Biochemist: The target is a bacterial putative toxin-antitoxin system toxin component of the PIN family: MKKKLKKQGNSKIVKVVIDTNVLVSGLLTPNGNSAKIISLLLNEKIKILYDNRILEEYKEVLSRDRFGFNYEYIDALIEFIKQDGIFILAEPIADRIKDENDKKFLEVARSGDAKYLITGNKAHFPEEKIIVNPTGFLESL

The starting antibody Fv, numbered sequentially along each chain, is: VH: QVQLVQSGAEVKKPGSSVKVSCKASGYTSTNSSINWVRQAPGQGLEWMGRVDLEDGKTDYAEKFKKRVTITADKSTSTAYMELSSLRSEDTAVYYCARENKVLKYLGYWGQGTLVTVSS VL: EIVLTQSPDFQSVTPKEKVTITCSANSAINFNYWYQQKPDQSPKLWVHGLFILPSGVPSRFSGSGSGTDFTLTINSLEAEDAATYYCHHSSDTTLTFGGGTKVEIK

This is the structural model for those sequences.
């Protein structure tokens, strides 16, 4: 169980939730906008918020054979996120969302006070200022 | 932002020792090690060893294991590399580099320290 | 013990031409990275894992490969790309560089 003792020590670092499709796009197109976001994460310029449901989805999706990603690297990327990111005990939301599997991202974003939820498909989420696509996130910097 | 700042150039006699420091400044992750890499004139990069800044655990390249001691001072975020029994072939630029322990890339490098060993 | 063999050791290439640098490991590796080093400068991380380009690396660079064979490509060489390029592998106990490939403008 993760303690919250250090949340305020890093208040200047932008906290984000990252939809799985952004990780997929960034790994498939290494010079695109989603890849730049992954580069910011790996260089510790942004902090990723997560819970166990989000990590399970990342591992399942990124390990799909059709993408051809190295499994051992994906396992290491997931471990990096666990160690460098912030675990959130998310509260359920009442919002109706087109794909119920996407609720976990919004739940973590709200419960963890994320500055942004970064997604390749804004239409799957309520219209909110924190919900941005990769281009919009990069422009906000 | 993260910077690694190394101690200045040294001129040493054969048989002596040198100790190079590498201070990490700025915000750094706790999942890091400081690696020491040297480069003789006109040559490639050669790994010497590394130290975990949190717990002081070390790994050494076999070639250097009997002559190198790498240490960390957690309170100052500083790593040290001491090379003993210096020879002329130890003349090189010595770099420190920060490694992410999980993904194992060297994201940040010090400016290098020239060590010259001459009679 | 992982050994990384880079090829070629040296290339002199006409501007705007393609540069191809290879790195071959003696056994399969999962984590491969590339570094650029200009004269009298420290190396810089140039190609991250799964071939992601760090901030500031031009899109004319690309990485590829898997298993034992990896490639760094510059699809249209620019003057500022003249440098030495190193491939790298790290494990829990050791770290290895390739021998380097020096790229010059012809």
């Amino acid at each position: 169980m993760k303690k919250k003792l250090k949340k305020q020590g890093n208040s200047k670092i932008v906290k984000v939730v990252i939809d799985t499709n952004v990780l997929v796009s960034g790994l498939l197109t290494p010079n695109g906008n989603s890849a730049k976001i992954i580069s910011l994460l790996l260089n510790e310029k942004i902090k990723i918020l997560y819970d166990n449901r989000i990590l399970e989805e990342y591992k399942e999706v990124l390990s799909r054979d059709r993408f051809g990603f190295n499994y051992e690297y994906i396992d290491a990327l997931i471990e990096f996120i666990k160690q460098d990111g912030i675990f959130i005990l998310a509260e359920p939301i009442a919002d109706r969302i087109k794909d119920e599997n996407d609720k976990k991202f919004l739940e973590v974003a709200r419960s963890g006070d994320a500055k942004y939820l970064i997604t390749g498909n804004k239409a799957h989420f309520p219209e909110e200022k924190i919900i941005v696509n990769p281009t919009g996130f990069l422009e906000s910097l | 932002q993260v910077q690694l700042v190394q101690s200045g150039a040294e001129v040493k006699k054969p048989g002596s020792s040198v100790k190079v420091s590498c201070k990490a400044s700025g915000y750094t992750s706790t999942n890091s090690s400081i690696n020491w890499v040297r480069q003789a004139p006109g040559q490639g990069l050669e790994w010497m060893g590394r130290v975990d800044l949190e717990d002081g655990k070390t790994d050494y390249a076999e070639k250097f294991k009997k002559r190198v001691t790498i240490t960390a001072d957690k309170s100052t975020s500083t790593a040290y590399m001491e090379l003993s029994s210096l020879r002329s072939e130890d003349t090189a630029v010595y770099y420190c580099a920060r490694e992410n322990k999980v993904l194992k890339y060297l994201g940040y490098w010090g400016q290098g320290t020239l060590v010259t060993v001459s009679s | 013990e992982i050994v990384l063999t880079q090829s070629p050791d040296f290339q002199s290439v006409t501007p705007k031409e393609k540069v191809t640098i290879t790195c071959s490991a003696n056994s399969a590796i999962n984590f491969n990275y590339w570094y650029q080093q200009k004269p009298d400068q420290s190396p810089k991380l140039w190609v991250h894992g799964l071939f992601i380009l760090p901030s500031g690396v031009p899109s004319r660079f690309s990485g590829s490969g898997s298993g034992t064979d990896f490639t760094l490509t510059i699809n249209s060489l620019e003057a500022e790309d003249a440098a030495t390029y190193y491939c790298h592998h790290s494990s829990d106990t050791t770290l290895t560089f390739g021998g380097g490939t020096k790229v010059e403008i012809k």

Structural biologist: Every structure and outcome here is predicted, and none is measured.

Biochemist: Heavy Tyr108 grazes target Asn43 and Lys45, and light Gly49 grazes target Tyr73. Does heavy Y108H + light G49D improve recognition?

Structural biologist: No, predicted recognition worsens sharply, so the start remains the running best. His108 only brushes Asn43, and Asp49 makes no steady contact. A charge may fit poorly in glycine's place, but either mutation could be responsible.

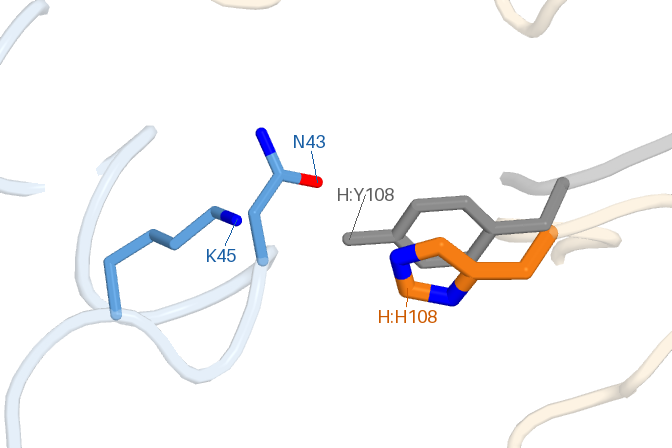
Heavy Y108H beside target Asn43 and Lys45, with the old side chain gray, the new one orange and target residues blue. Only one of the repeated predictions is pictured each time, with dashes for its possible hydrogen bonds; a bond that most other predictions lack is treated as absent in the text.

Biochemist: Heavy Val102 rests against target Ala76, Glu79 and Phe80, while light Phe51 skims target Pro30. Is heavy V102L + light F51N harmful or helpful?

Structural biologist: Harmful, in the prediction. Leu102 keeps Glu79 and Phe80 but loses Ala76, as does light Phe31. Asn51 still skims Pro30. Packing along the target helix may loosen, though the two mutations share suspicion.

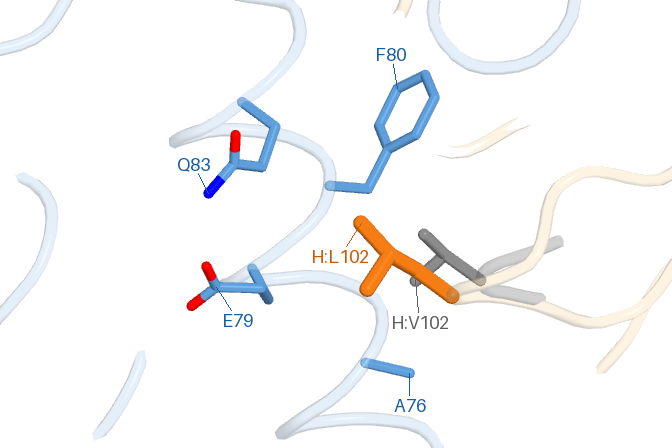
Heavy V102L with target Ala76, Glu79, Phe80 and Gln83.

Biochemist: Light Asn30 hydrogen-bonds to target Asn70 and Glu72. Is light N30S + F51N going to bind worse?

Structural biologist: Yes, it is predicted to be worse. Ser30 retains both partners, reaching Asn70 through its backbone, and Asn51 lies against target Pro30, but light Phe31 loses target Ala76. The recurring F51N is a possible cause.

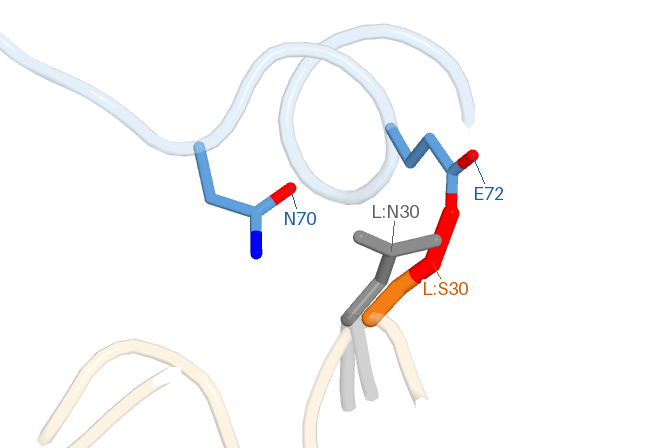
Light N30S with target Asn70 and Glu72.

Biochemist: Light Tyr33 only just reaches target Tyr73. What would you expect from light Y33N?

Structural biologist: Expect much weaker binding. Asn33 has no steady contact, light Asn30 loses target Asn70, and light Ile52 loses target Leu27. Tyr33's faint contact hardly explains that; asparagine may unsettle the surrounding loops.

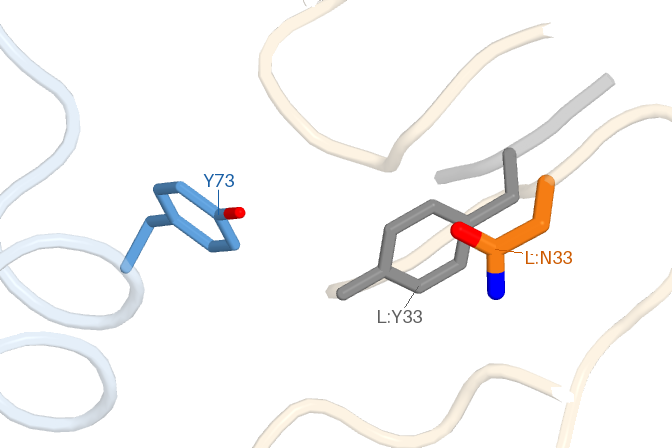
Light Y33N near target Tyr73.

Biochemist: Take light F51N alone, at the edge of target Pro30. Is it a stronger binder than the running best, or a weaker one?

Structural biologist: A weaker one, as modelled. Asn51 still skims Pro30, but light Asn30 lets go of target Asn70. A small polar amide probably suits proline's nonpolar ring less well than an aromatic does. This mutation could account for both earlier setbacks that include it.

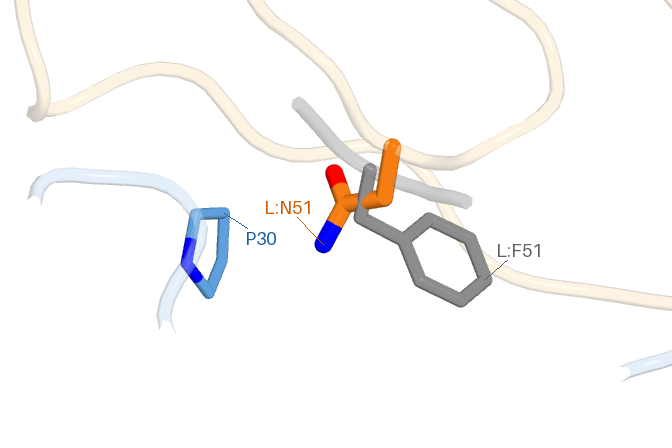
Light F51N beside target Pro30.

Biochemist: Heavy Asn31 hydrogen-bonds to target Gln83, and light Gly49 sits near target Tyr73. Predict the effect of heavy N31Y + light G49S on complex formation.

Structural biologist: It is predicted to be disfavoured. Tyr31 keeps the Gln83 bond and Ser49 adds one to Tyr73, but light Ile52 comes off target Leu27. The new polar contact may not repay that lost hydrophobic packing.

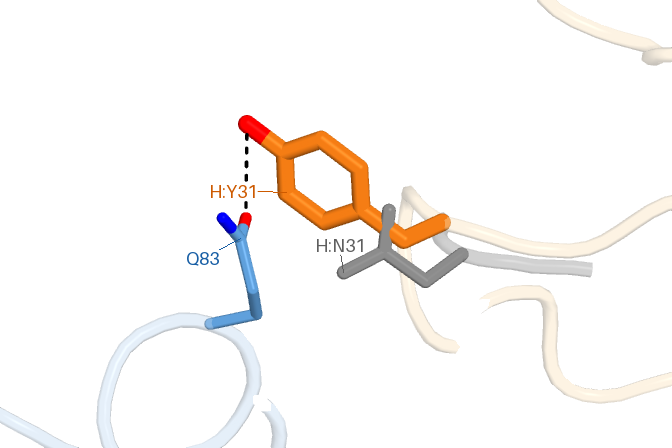
Heavy N31Y with target Gln83.

Biochemist: Heavy Tyr105 bonds to the backbone of target Leu42, heavy Gly107 has no steady partner, and light Asn30 holds target Asn70 and Glu72. Does heavy Y105R + heavy G107Q + light N30S improve recognition?

Structural biologist: No, computed recognition worsens. Arg105 keeps the backbone bond, and it and Gln107 both bond to target Asn43. However, Ser30 only rests on Glu72, and heavy Leu103 trades target Tyr73 and Ala76 for Leu42. The long side chains may displace the heavy loop.

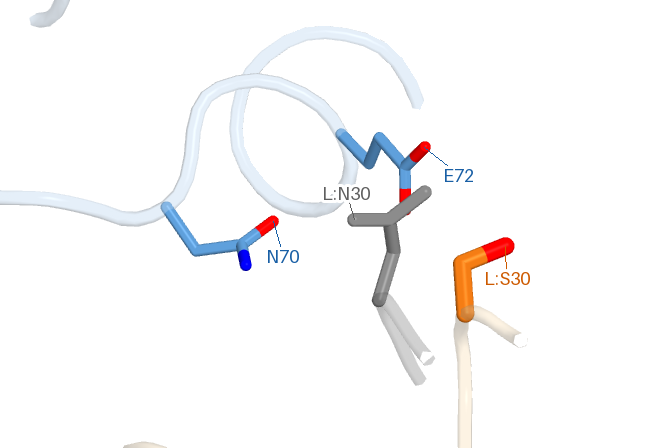
Light N30S with target Asn70 and Glu72.

Biochemist: Is heavy Y105E alone, at the residue bonded to target Leu42's backbone, harmful or helpful?

Structural biologist: It is predicted to be helpful, and becomes the running best. Glu105 gives up that bond and merely brushes target Leu42 and Asn43. Heavy Leu103 gains Leu42 while losing target Ala76, light His48 bonds to target Ser39, and heavy Asn31 releases target Gln83. Removing the bulky ring may let neighbours settle against the Ser39–Leu42 helix.

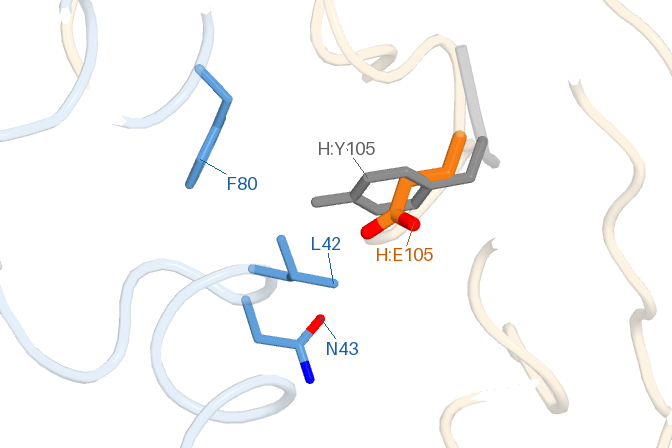
Heavy Y105E with target Leu42, Asn43 and Phe80.

Biochemist: Now heavy Leu103 lies against target Leu42 and Phe80, heavy Tyr27 grazes target Glu44, and Glu105 brushes Leu42 and Asn43. Is heavy Y27T + L103F + E105I going to bind worse?

Structural biologist: Yes, far worse by prediction. Phe103 adds target Tyr73, Ala76 and Leu77, while Thr27 and Ile105 stay peripheral. Yet light Asn30 loses its bond to target Asn70, and light Ile52 leaves target Leu27. The larger ring might wedge the light chain away, though nothing isolates it.

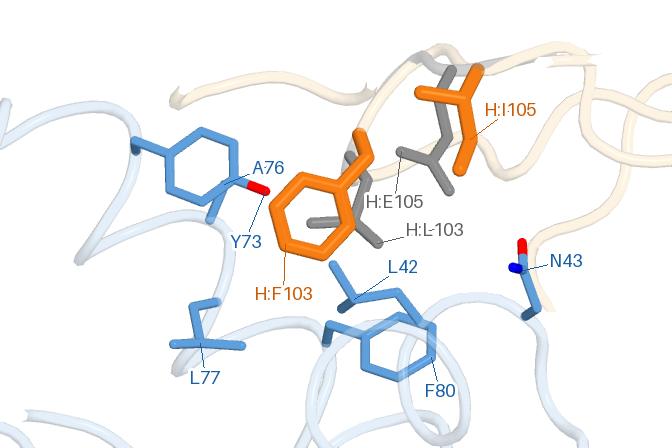
Heavy L103F + E105I with target Leu42, Asn43, Tyr73, Ala76, Leu77 and Phe80.

Biochemist: Light Tyr33 and Gly49 both graze target Tyr73, and light Phe51 now sits against target Pro30. What would you expect from light Y33V + G49S + F51Y?

Structural biologist: Expect roughly unchanged binding, so the running best stands. Val33 makes no steady contact, Ser49 meets Tyr73, and Tyr51 preserves aromatic packing on Pro30. Light position 33 evidently can do without a ring in this combination, perhaps because valine is still hydrophobic.

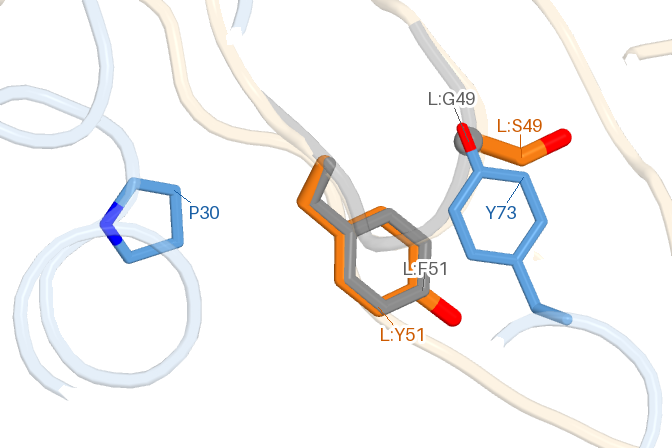
Light F51Y + G49S with target Pro30 and Tyr73.

Biochemist: Heavy Gly107 still lacks a partner, while light Asn30 bonds to target Asn70 and touches Glu72. Is heavy G107N + light N30S stronger or weaker than the running best?

Structural biologist: Stronger, according to the prediction, and both mutations carry forward. Ser30 bonds to both Asn70 and Glu72, Asn107 brushes target Leu42, Asn43 and Glu44, and heavy Asn31 regains target Gln83. Small polar groups plausibly suit these edges, but N30S also appears in weaker variants and cannot take the credit alone.

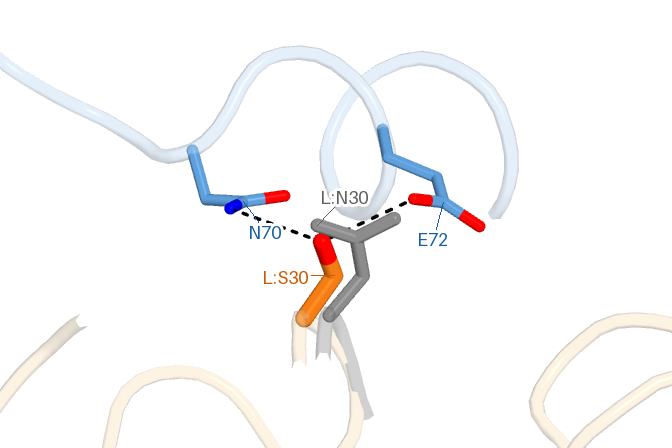
Light N30S with target Asn70 and Glu72.

Biochemist: Heavy Asn31 bonds to target Gln83, Val102 covers target Ala76, Glu79 and Phe80, and Glu105 borders target Leu42 and Asn43. Predict the outcome of heavy N31R + V102L + E105G.

Structural biologist: Complex formation is predicted to be about the same, so nothing is kept. Arg31 holds Gln83, Leu102 swaps Ala76 for Gln83, and Gly105 has no steady contact. Heavy Leu103 gains target Tyr73 and Leu77, while light His48 loses target Ser39. Gains and losses may cancel, and glutamate seems dispensable here.

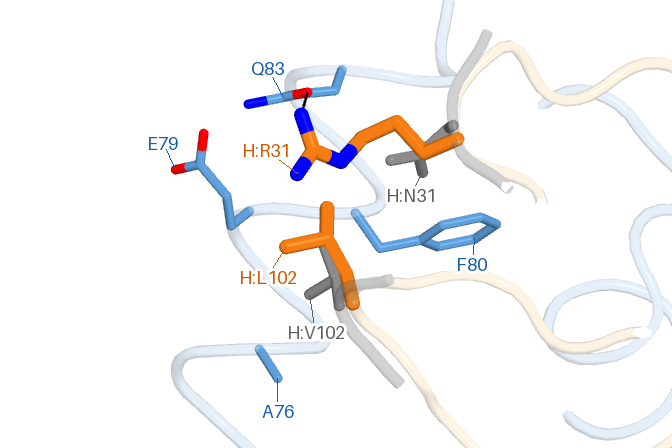
Heavy V102L + N31R with target Ala76, Glu79, Phe80 and Gln83.

Biochemist: Heavy Tyr27 now leans on target Glu44, heavy Asn107 brushes target Leu42 through Glu44, and light Phe51 meets target Pro30. Does heavy Y27V + heavy N107D + light F51V improve recognition?

Structural biologist: No, modelled recognition falls steeply. Val27 and Asp107 both lose Glu44, and although Val51 keeps Pro30, light Ile52 loses it. Bonds to target Gln83 and Asn70 also disappear. Repulsion between Asp107 and Glu44 is plausible, but so is the cost of removing the aromatic rings.

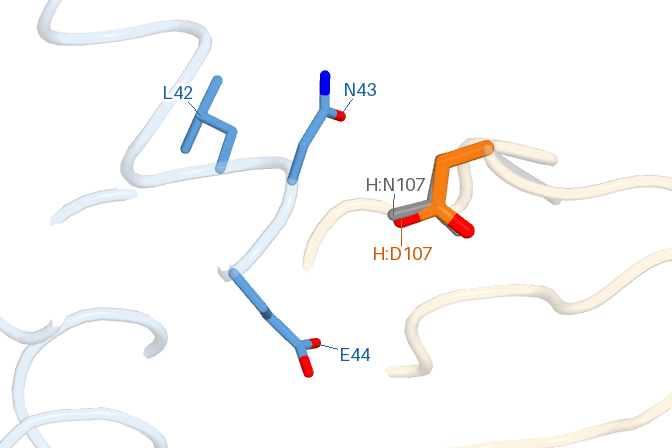
Heavy N107D with target Leu42, Asn43 and Glu44.

Biochemist: Heavy Asn100 touches target Phe80, heavy Asn107 lies near target Asn43, and light His48 bonds to target Ser39 and touches Leu42. Is heavy N100Y + heavy N107L + light H48K harmful or helpful?

Structural biologist: Neither; it is predicted to be roughly neutral and is not kept. Tyr100 adds target Glu44 and bonds to target Gln83, which heavy Asn31 releases. Leu107 rests on Asn43, and Lys48 bonds to Asn43 instead of Ser39. This looks like an even exchange of partners.

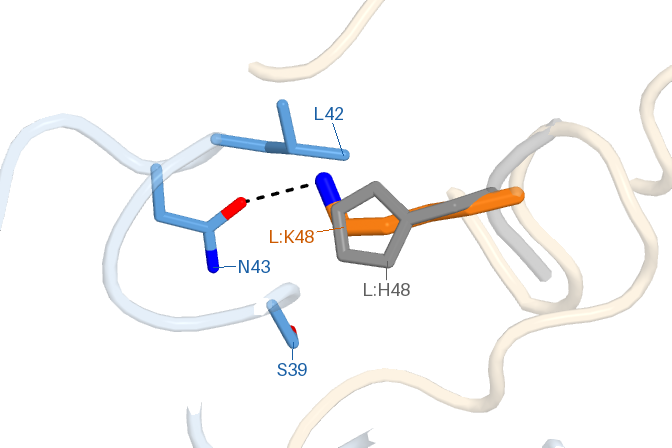
Light H48K with target Ser39, Leu42 and Asn43.

Biochemist: Heavy Ser29 has no steady contact, heavy Val102 covers target Ala76, Glu79 and Phe80, and light Pro54 grazes target Ser39. Is heavy S29F + heavy V102F + light P54N going to bind worse?

Structural biologist: No, it is predicted to bind better, and all three are kept. Asn54 bonds to target Ser39 and Asn43, which proline's side chain cannot do. Phe102 spans Ala76, Glu79 and Gln83, and heavy Leu103 gains target Tyr73, Ala76 and Leu77. Phe29 has no steady contact, so any contribution is probably indirect. Their individual shares are unresolved.

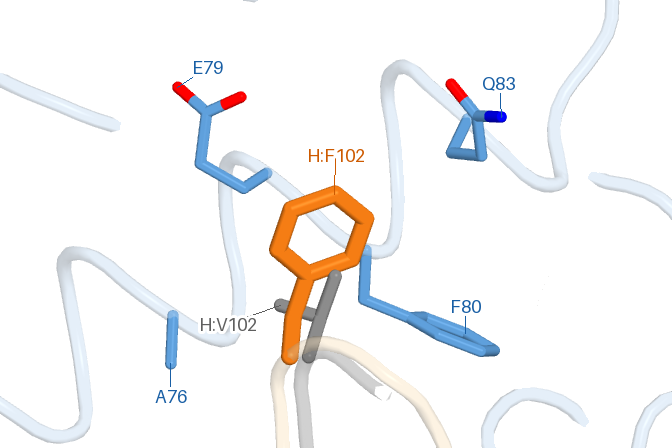
Heavy V102F with target Ala76, Glu79, Phe80 and Gln83.

Biochemist: Which design is best overall?

Structural biologist: That last variant, with a confidently modelled interface and far better predicted binding than the start. It carries heavy S29F + V102F + Y105E + G107N and light N30S + P54N: VH: QVQLVQSGAEVKKPGSSVKVSCKASGYTFTNSSINWVRQAPGQGLEWMGRVDLEDGKTDYAEKFKKRVTITADKSTSTAYMELSSLRSEDTAVYYCARENKFLKELNYWGQGTLVTVSS VL: EIVLTQSPDFQSVTPKEKVTITCSANSAISFNYWYQQKPDQSPKLWVHGLFILNSGVPSRFSGSGSGTDFTLTINSLEAEDAATYYCHHSSDTTLTFGGGTKVEIK

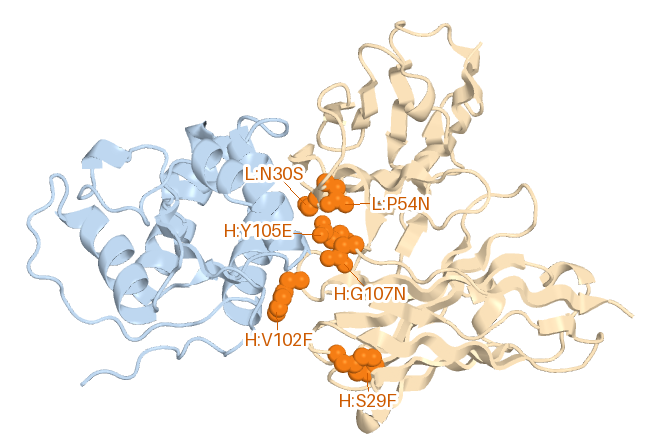
The final complex, with the target pale blue, the binder pale orange and side chains that differ from the start as orange spheres.

Biochemist: What does this target want from a binder?

Structural biologist: The predictions favour a hydrophobic core with a polar rim. Heavy Leu103 fits among target Leu42, Tyr73, Ala76, Leu77 and Phe80, with heavy Phe102 alongside. Light Phe31 and Leu50 cover target Tyr73, light Leu50 and Ile52 meet target Leu27, and an aromatic at light 51 suits target Pro30.

Around that core, they favour hydrogen-bonding side chains: light Ser30 for target Asn70 and Glu72, light His48 and Asn54 for target Ser39, heavy Asn107 for target Leu42's backbone, and heavy Asn31 for target Gln83. Heavy Arg98 supplies a salt bridge to target Glu44.

They argue against asparagine at light 33 or 51, and prefer glutamate to tyrosine at heavy 105. Aspartate at light 49 or heavy 107 and phenylalanine at heavy 103 are suspect, though seen only in combinations. Be wary of added contacts that come at the expense of the light chain's hold on target Leu27 and Asn70.